Student: The target is an endonuclease/exonuclease/phosphatase domain-containing protein from Glycine subgenus Soja: MKIITYNIRGLGRGLKWALIRKLVKKERADMLCLQETKREVIDKKVCQALWGDSDASWELQPACNSAGGLLCIWNEETFKLENKLIGNGSIYLEGIWLTDGGKVMIVNIYLSCICQRMQDEGIIKEFNEWIADLEFEDVPCVG

The starting design is a 74-residue minibinder: MKKITSIKVVIFNNNIVILLGPSSPIEIISAGPEKEIKDEKLAKKIIKKVIKKILGKDIKLSIPELKEIIPILL

In silico complex, binder last:
Amino acid sequence: MKIITYNIRGLGRGLKWALIRKLVKKERADMLCLQETKREVIDKKVCQALWGDSDASWELQPACNSAGGLLCIWNEETFKLENKLIGNGSIYLEGIWLTDGGKVMIVNIYLSCICQRMQDEGIIKEFNEWIADLEFEDVPCVG
Amino acid sequence: MKKITSIKVVIFNNNIVILLGPSSPIEIISAGPEKEIKDEKLAKKIIKKVIKKILGKDIKLSIPELKEIIPILL
């Protein structure tokens, strides 16, 4: 299973998107993990521009006041999501790598900016409680 | 029930990506020019706690456990 990770420092106007898409295609990546998207909302068109036109799913931890934001995009043909936890500054994905049939877990974390405007979902609260139980310290967000 | 036999971790500035899986090849490619770790002690603490919670045991890892970050043109 091959994952590309990149701190994009804002999705911006799309110049970086073409370069990321070329890299995803070149590496035949199963998943793309982005940090610092600076977006509260991301739609299918943005994900297609980053990933390509193949079948892909995504999970978003929204930015807060244009700060932070996490995005995971993956190939639906090679990774089957079974469980997810979206936390403040984190995405946890658990599923099956279909090529191998083995279970995999992926955690995408950004420490510098923990958004306080979390969606009120039981899954998000559960992950934050799990991270807090580990004595996780939030990194101050500037902005 | 397959055991976790491979753990890959990438630390890049304030970013952490962890991949746990049963087999090779599993890999993480970091697309960034810098290898700078601004808060290594905090990152190491977080990685160990997250992995311990997922696996239910202590794991001794050197941080960064990762191979050299390959420069990737973006």

How does it sit?

Tutor: One binder strand pairs with target M105 to I109, another with target M1 to T5, and a helix rests against target W130 and L134. Structures and effects alike are computed, not measured, with each effect coming from a comparison of predicted interfaces.

Student: Binder L20 pairs with target M105, and binder P22 grazes the target's D100 to V104. I can only afford gains in binding. Does L20→M with P22→T qualify?

Tutor: It doesn't; predicted binding drops. M20 keeps the pairing and T22 hydrogen-bonds to target K103, but contacts with target T5, L111 and W130 are lost elsewhere, which may outweigh that.

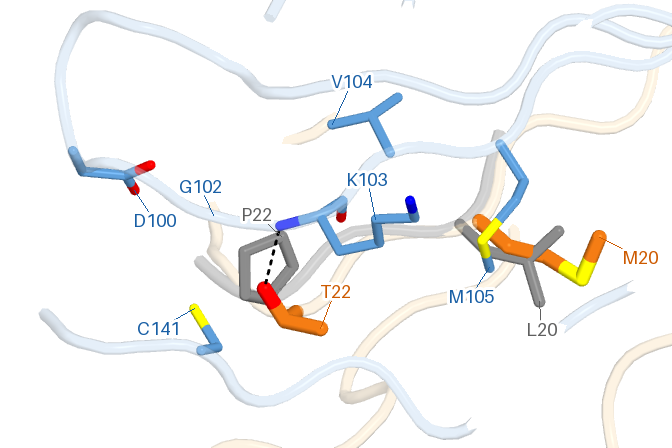
L20→M and P22→T near target K103 and M105, with old side chains gray, new ones orange and target residues blue. Dashes in these pictures mark polar contacts in a single prediction; a bond that most other predictions lack is treated as absent in the text.

Student: Binder N13 brushes target R9, and binder I16 pairs with and leans on target I109. Do N13→D and I16→L give better affinity than the parent sequence?

Tutor: No, far poorer predicted affinity, with no reliable pose. Leucine favors strands less than isoleucine, which could matter, but either mutation may be responsible.

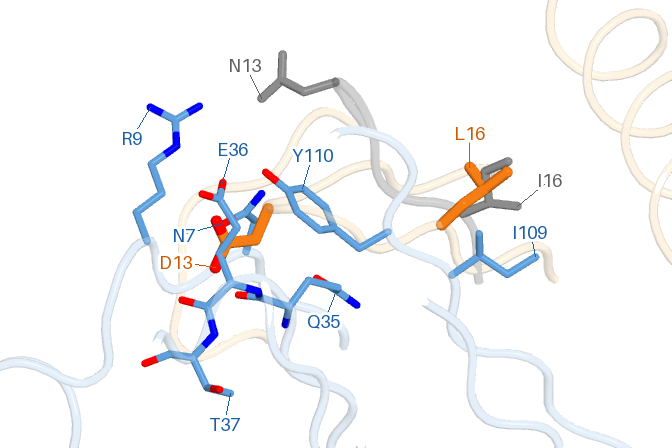
N13→D and I16→L, laid onto the earlier pose, near target R9 and I109.

Student: Is I16→T, again beside target I109, neutral when combined with A43→E, where the alanine has no lasting contact?

Tutor: No, it's predicted to be detrimental, and the pose is again uncertain. Threonine suits strands but is smaller and polar, so this spot may need isoleucine's hydrophobic bulk, though A43→E clouds the inference.

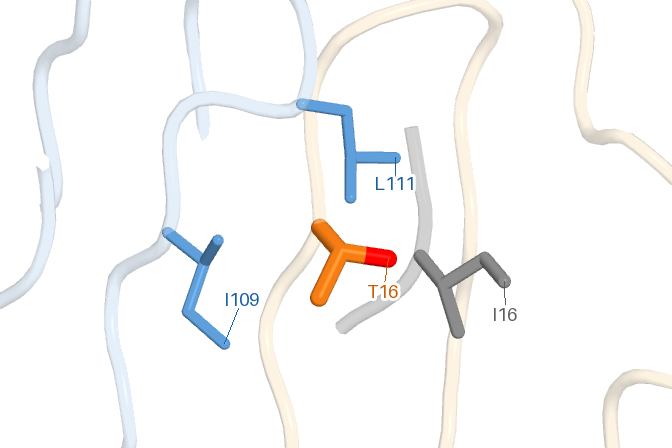
I16→T near target I109 and L111.

Student: Binder V17 touches target T5; binder A31 pairs with T5 and touches target Y6. Claim: the V17→A, A31→L variant binds about as well as the parent sequence. True or false?

Tutor: False; it's predicted to bind worse. L31 reaches target L23, but A17 loses T5 and the pose shifts. Shrinking position 17 probably leaves a gap.

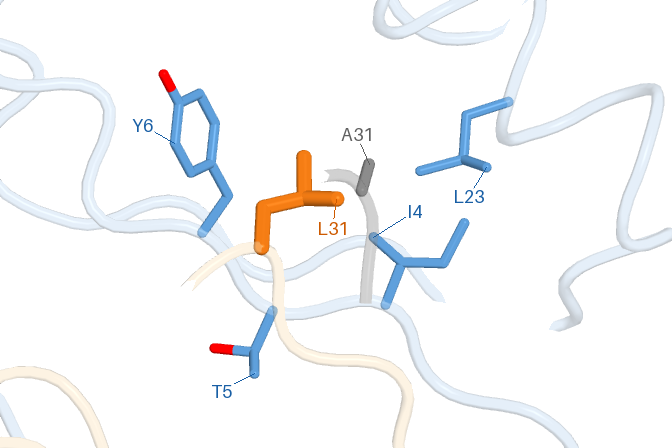
A31→L near target I4, Y6 and L23.

Student: Which way does binding move if A31→L comes with I63→P, at a position without steady target contact?

Tutor: Upward, in the prediction, so this becomes the parent sequence. L31 keeps the backbone bond and nestles among target I4, Y6 and L23, plausibly filling a hydrophobic patch. P63 stays off the interface but could contribute indirectly.

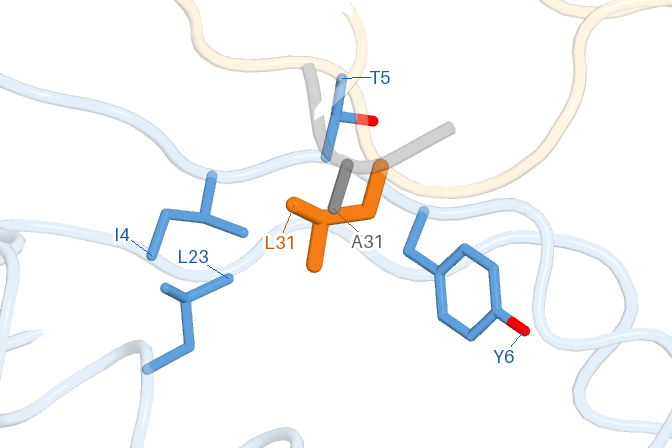
A31→L beside target I4, T5, Y6 and L23.

Student: Binder N14 meets target Y110 and L111, V17 touches target T5, and G32 grazes target Y6. With N14→K, V17→L and G32→N, does the binder hold on differently?

Tutor: Yes, it's predicted to hold better, and all three carry forward. In a shifted pose, K14 keeps the old contacts, L17 adds target C33 and N108, and N32 lies against target Y6 and hydrogen-bonds to target N7's backbone. Fuller packing may explain it, though the credit can't be divided.

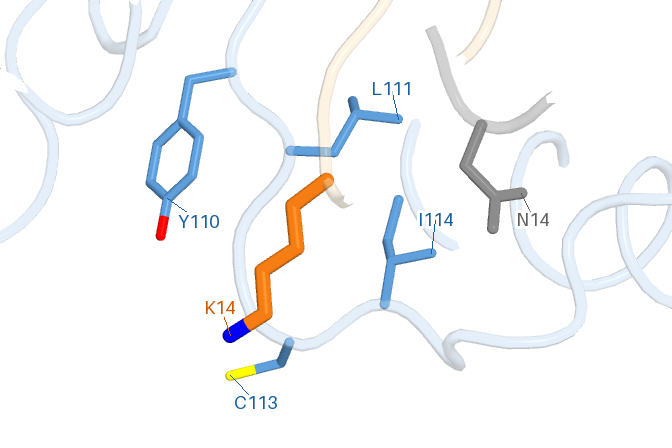
N14→K near target Y110 and L111, with the old binder laid onto the new pose.

Student: Binder L31 and N32 now cover target I4, Y6, N7 and L23. Do L31→E and N32→W earn a place in my budget?

Tutor: They don't; predicted binding falls. The pose moves, and E31 forms a salt bridge with target R9 but leaves I4 and L23, while W32 finds no stable partner. The new charge pair apparently can't repay the lost packing.

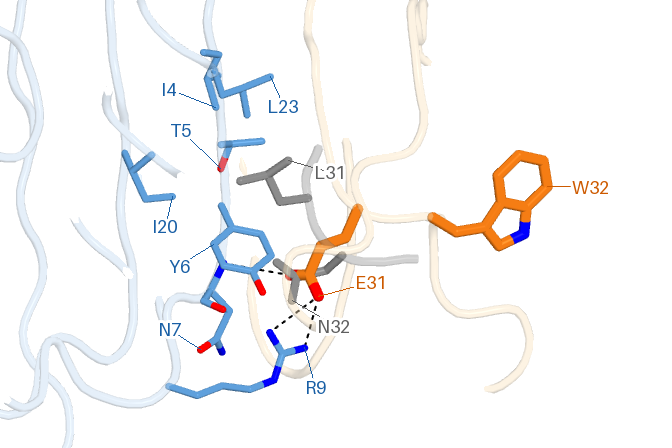
L31→E and N32→W near target Y6, N7, R9 and L23.

Student: Binder I4 touches target K103. Binder E27 pairs with target M1 and I3 and forms a salt bridge with target K2. Do I4→L and E27→D improve affinity?

Tutor: No, predicted affinity is much poorer. L4 only skims the target. D27 keeps the backbone bonds but loses K2, perhaps because aspartate is shorter; it is also a poorer strand former.

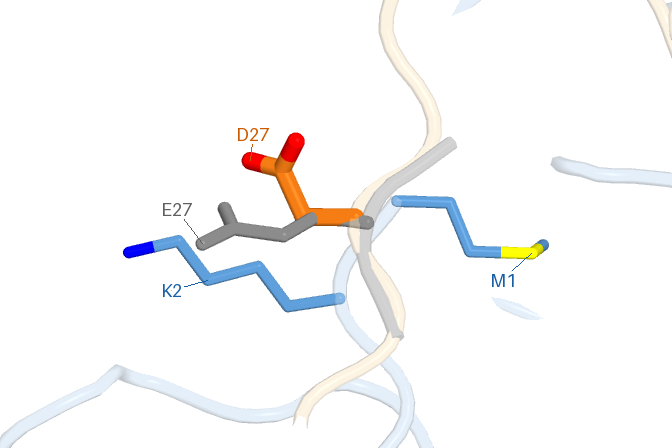
E27→D near target M1 and K2.

Student: Binder L20 pairs with target M105, and N32 bonds to target N7. Is L20→N with N32→G neutral?

Tutor: No, it's detrimental in the model. The pose shifts, N20 still touches M105 but loses the backbone bond, and G32 gives up N7. Both losses plausibly loosen the fit.

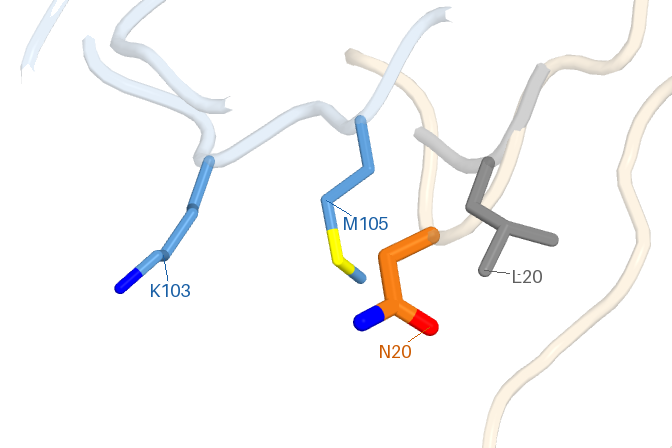
L20→N near target K103 and M105.

Student: Binder N15 hydrogen-bonds to target N7 and I109, L17 touches target T5, C33 and N108, and K57 brushes target F136. True or false: N15→A, L17→I and K57→E leave binding about equal?

Tutor: False; predicted binding is far worse. I17 keeps the same neighbors and E57 has no steady contact. A15 touches only target Q35, so its missing hydrogen bonds are the likeliest cause.

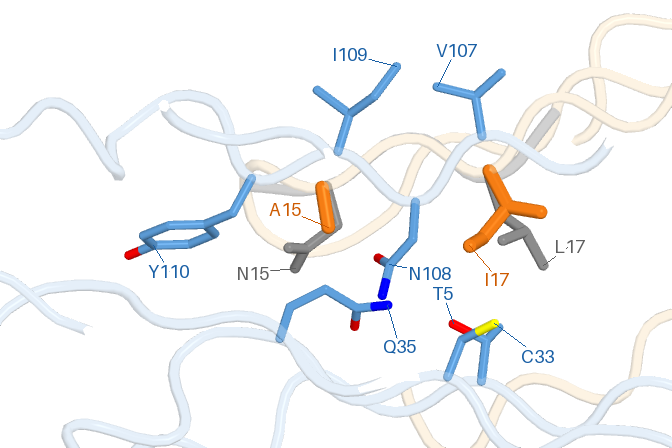
N15→A and L17→I near target T5, C33, Q35 and I109.

Student: Binder P22 skims the target's loop around G102, N32 bonds to target N7, and I46 currently lacks a steady contact. Where does binding go with P22→R, N32→G and I46→E?

Tutor: Sharply downward, by prediction, with no trustworthy pose to explain why. Possibly losing proline loosens the loop, or glutamate disrupts the helix's hydrophobic face.

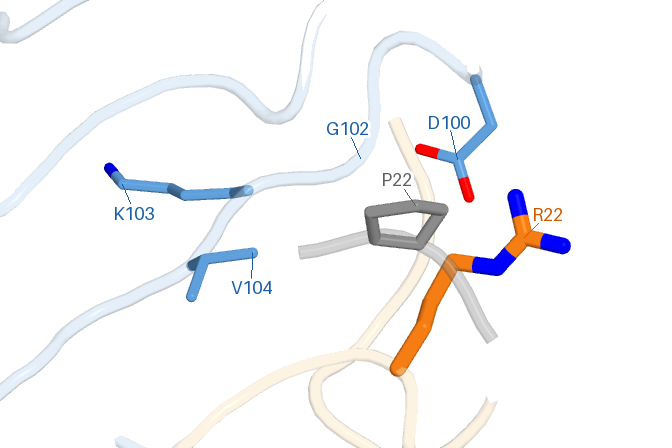
P22→R near target D100, G102, K103 and V104.

Student: Binder K2 forms a salt bridge with target D100. Binder I29 pairs with target I3 and T5 and touches target K2, I4 and E27. Do K2→R and I29→V change the hold?

Tutor: Not really; the prediction is about the same, so the parent sequence stays. R2 trades the bridge for a backbone bond to target K103. V29 loses target E27 but keeps the pairing, which may be what counts.

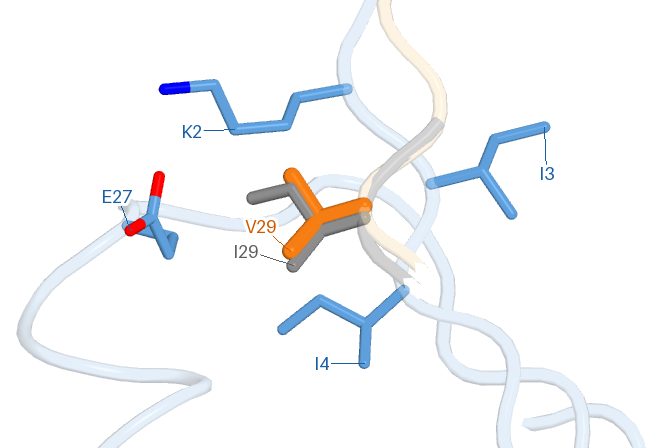
I29→V near target K2, I3, I4 and E27.

Student: Binder S30 grazes target T5, and binder K49 touches target I131. Do S30→T and K49→F qualify for my budget?

Tutor: They don't; predicted binding is flat. T30 meets T5, and F49 lies against target I123, E126, F127 and W130. But the pose shifts and the salt bridge to target K2 disappears, perhaps cancelling any gain.

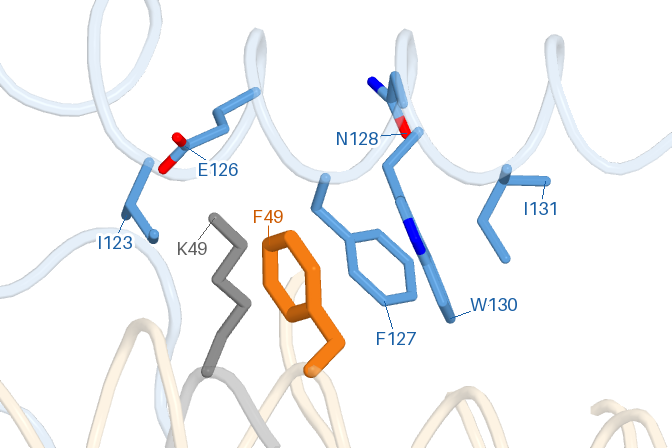
K49→F near target I123, E126, F127 and W130.

Student: Binder K2 has its bridge to target D100, and binder K45 brushes target N128. Is affinity better with K2→Q and K45→M?

Tutor: No, predicted affinity is about equal. Q2 makes a backbone bond to target G101, and M45 only grazes target L134. The D100 bridge again looks dispensable.

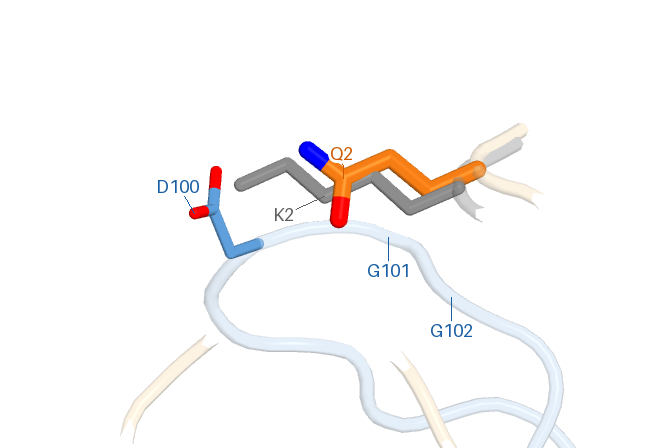
K2→Q near target D100, G101 and G102.

Student: Binder F12 rests on target T5, N7 and Q35, and binder N13 touches N7. Is F12→N with N13→W neutral?

Tutor: No, it's predicted to be strongly detrimental. N12 loses steady contact, W13 meets target Q116 instead, and binder N15 drops its bond to target I109. Removing the aromatic ring may unsettle this whole corner.

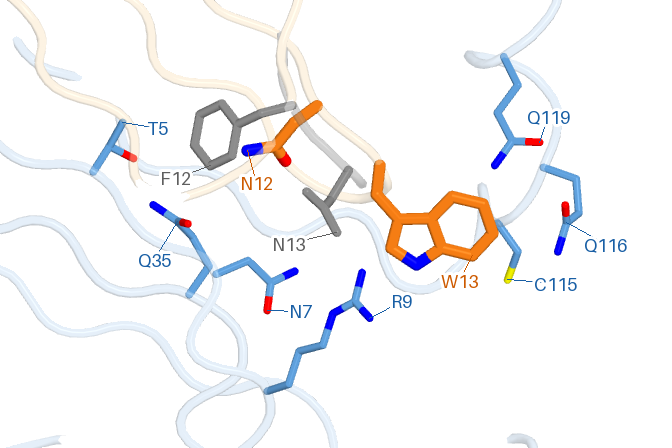
F12→N and N13→W near target T5, N7, Q35 and Q116.

Student: Binder L20 still pairs with target M105, and binder D58 has no lasting contact. Claim: the L20→M, D58→N variant and the parent sequence bind about equally. True?

Tutor: False; the variant is predicted to bind better, and both mutations are kept. M20 makes the same contacts and N58 stays off the interface, while binder K2 gains a backbone bond to target K103 and binder L42 reaches target L134. The cause is unclear, since L20→M also appeared in a weaker design.

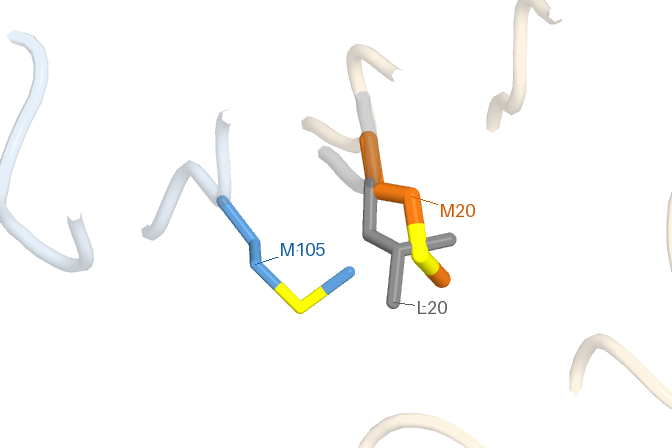
L20→M beside target M105.

Student: Which design is best overall?

Tutor: That last one, carrying N14→K, V17→L, L20→M, A31→L, G32→N, D58→N and I63→P. It has a confident modelled interface and is predicted to bind far better than the start: MKKITSIKVVIFNKNILILMGPSSPIEIISLNPEKEIKDEKLAKKIIKKVIKKILGKNIKLSPPELKEIIPILL

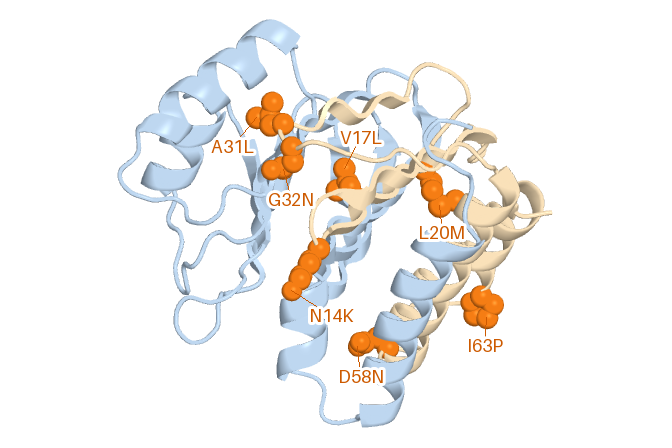
The final complex, with the target pale blue, the binder pale orange and side chains that differ from the start as orange spheres.

Student: So what does this target want?

Tutor: The predictions favor two binder strands pairing with target M1 to T5 and M105 to I109, with a helix covering target W130 and L134. On the binder, they favor hydrophobic side chains: isoleucine at 16, leucine at 17 and 31, leucine or methionine at 20, and phenylalanine at 12. Asparagines at 15 and 32 supply hydrogen bonds around target N7, and glutamate suits 27, although its salt bridge is absent from the final model. Positions 2, 29, 30, 45 and 49 look tolerant.

They disfavor shrinking 15, 17 or 32, and putting polar residues at 12, 16, 20 or 31, even for a new salt bridge. Since mutations always came in groups, each single-position preference remains an inference.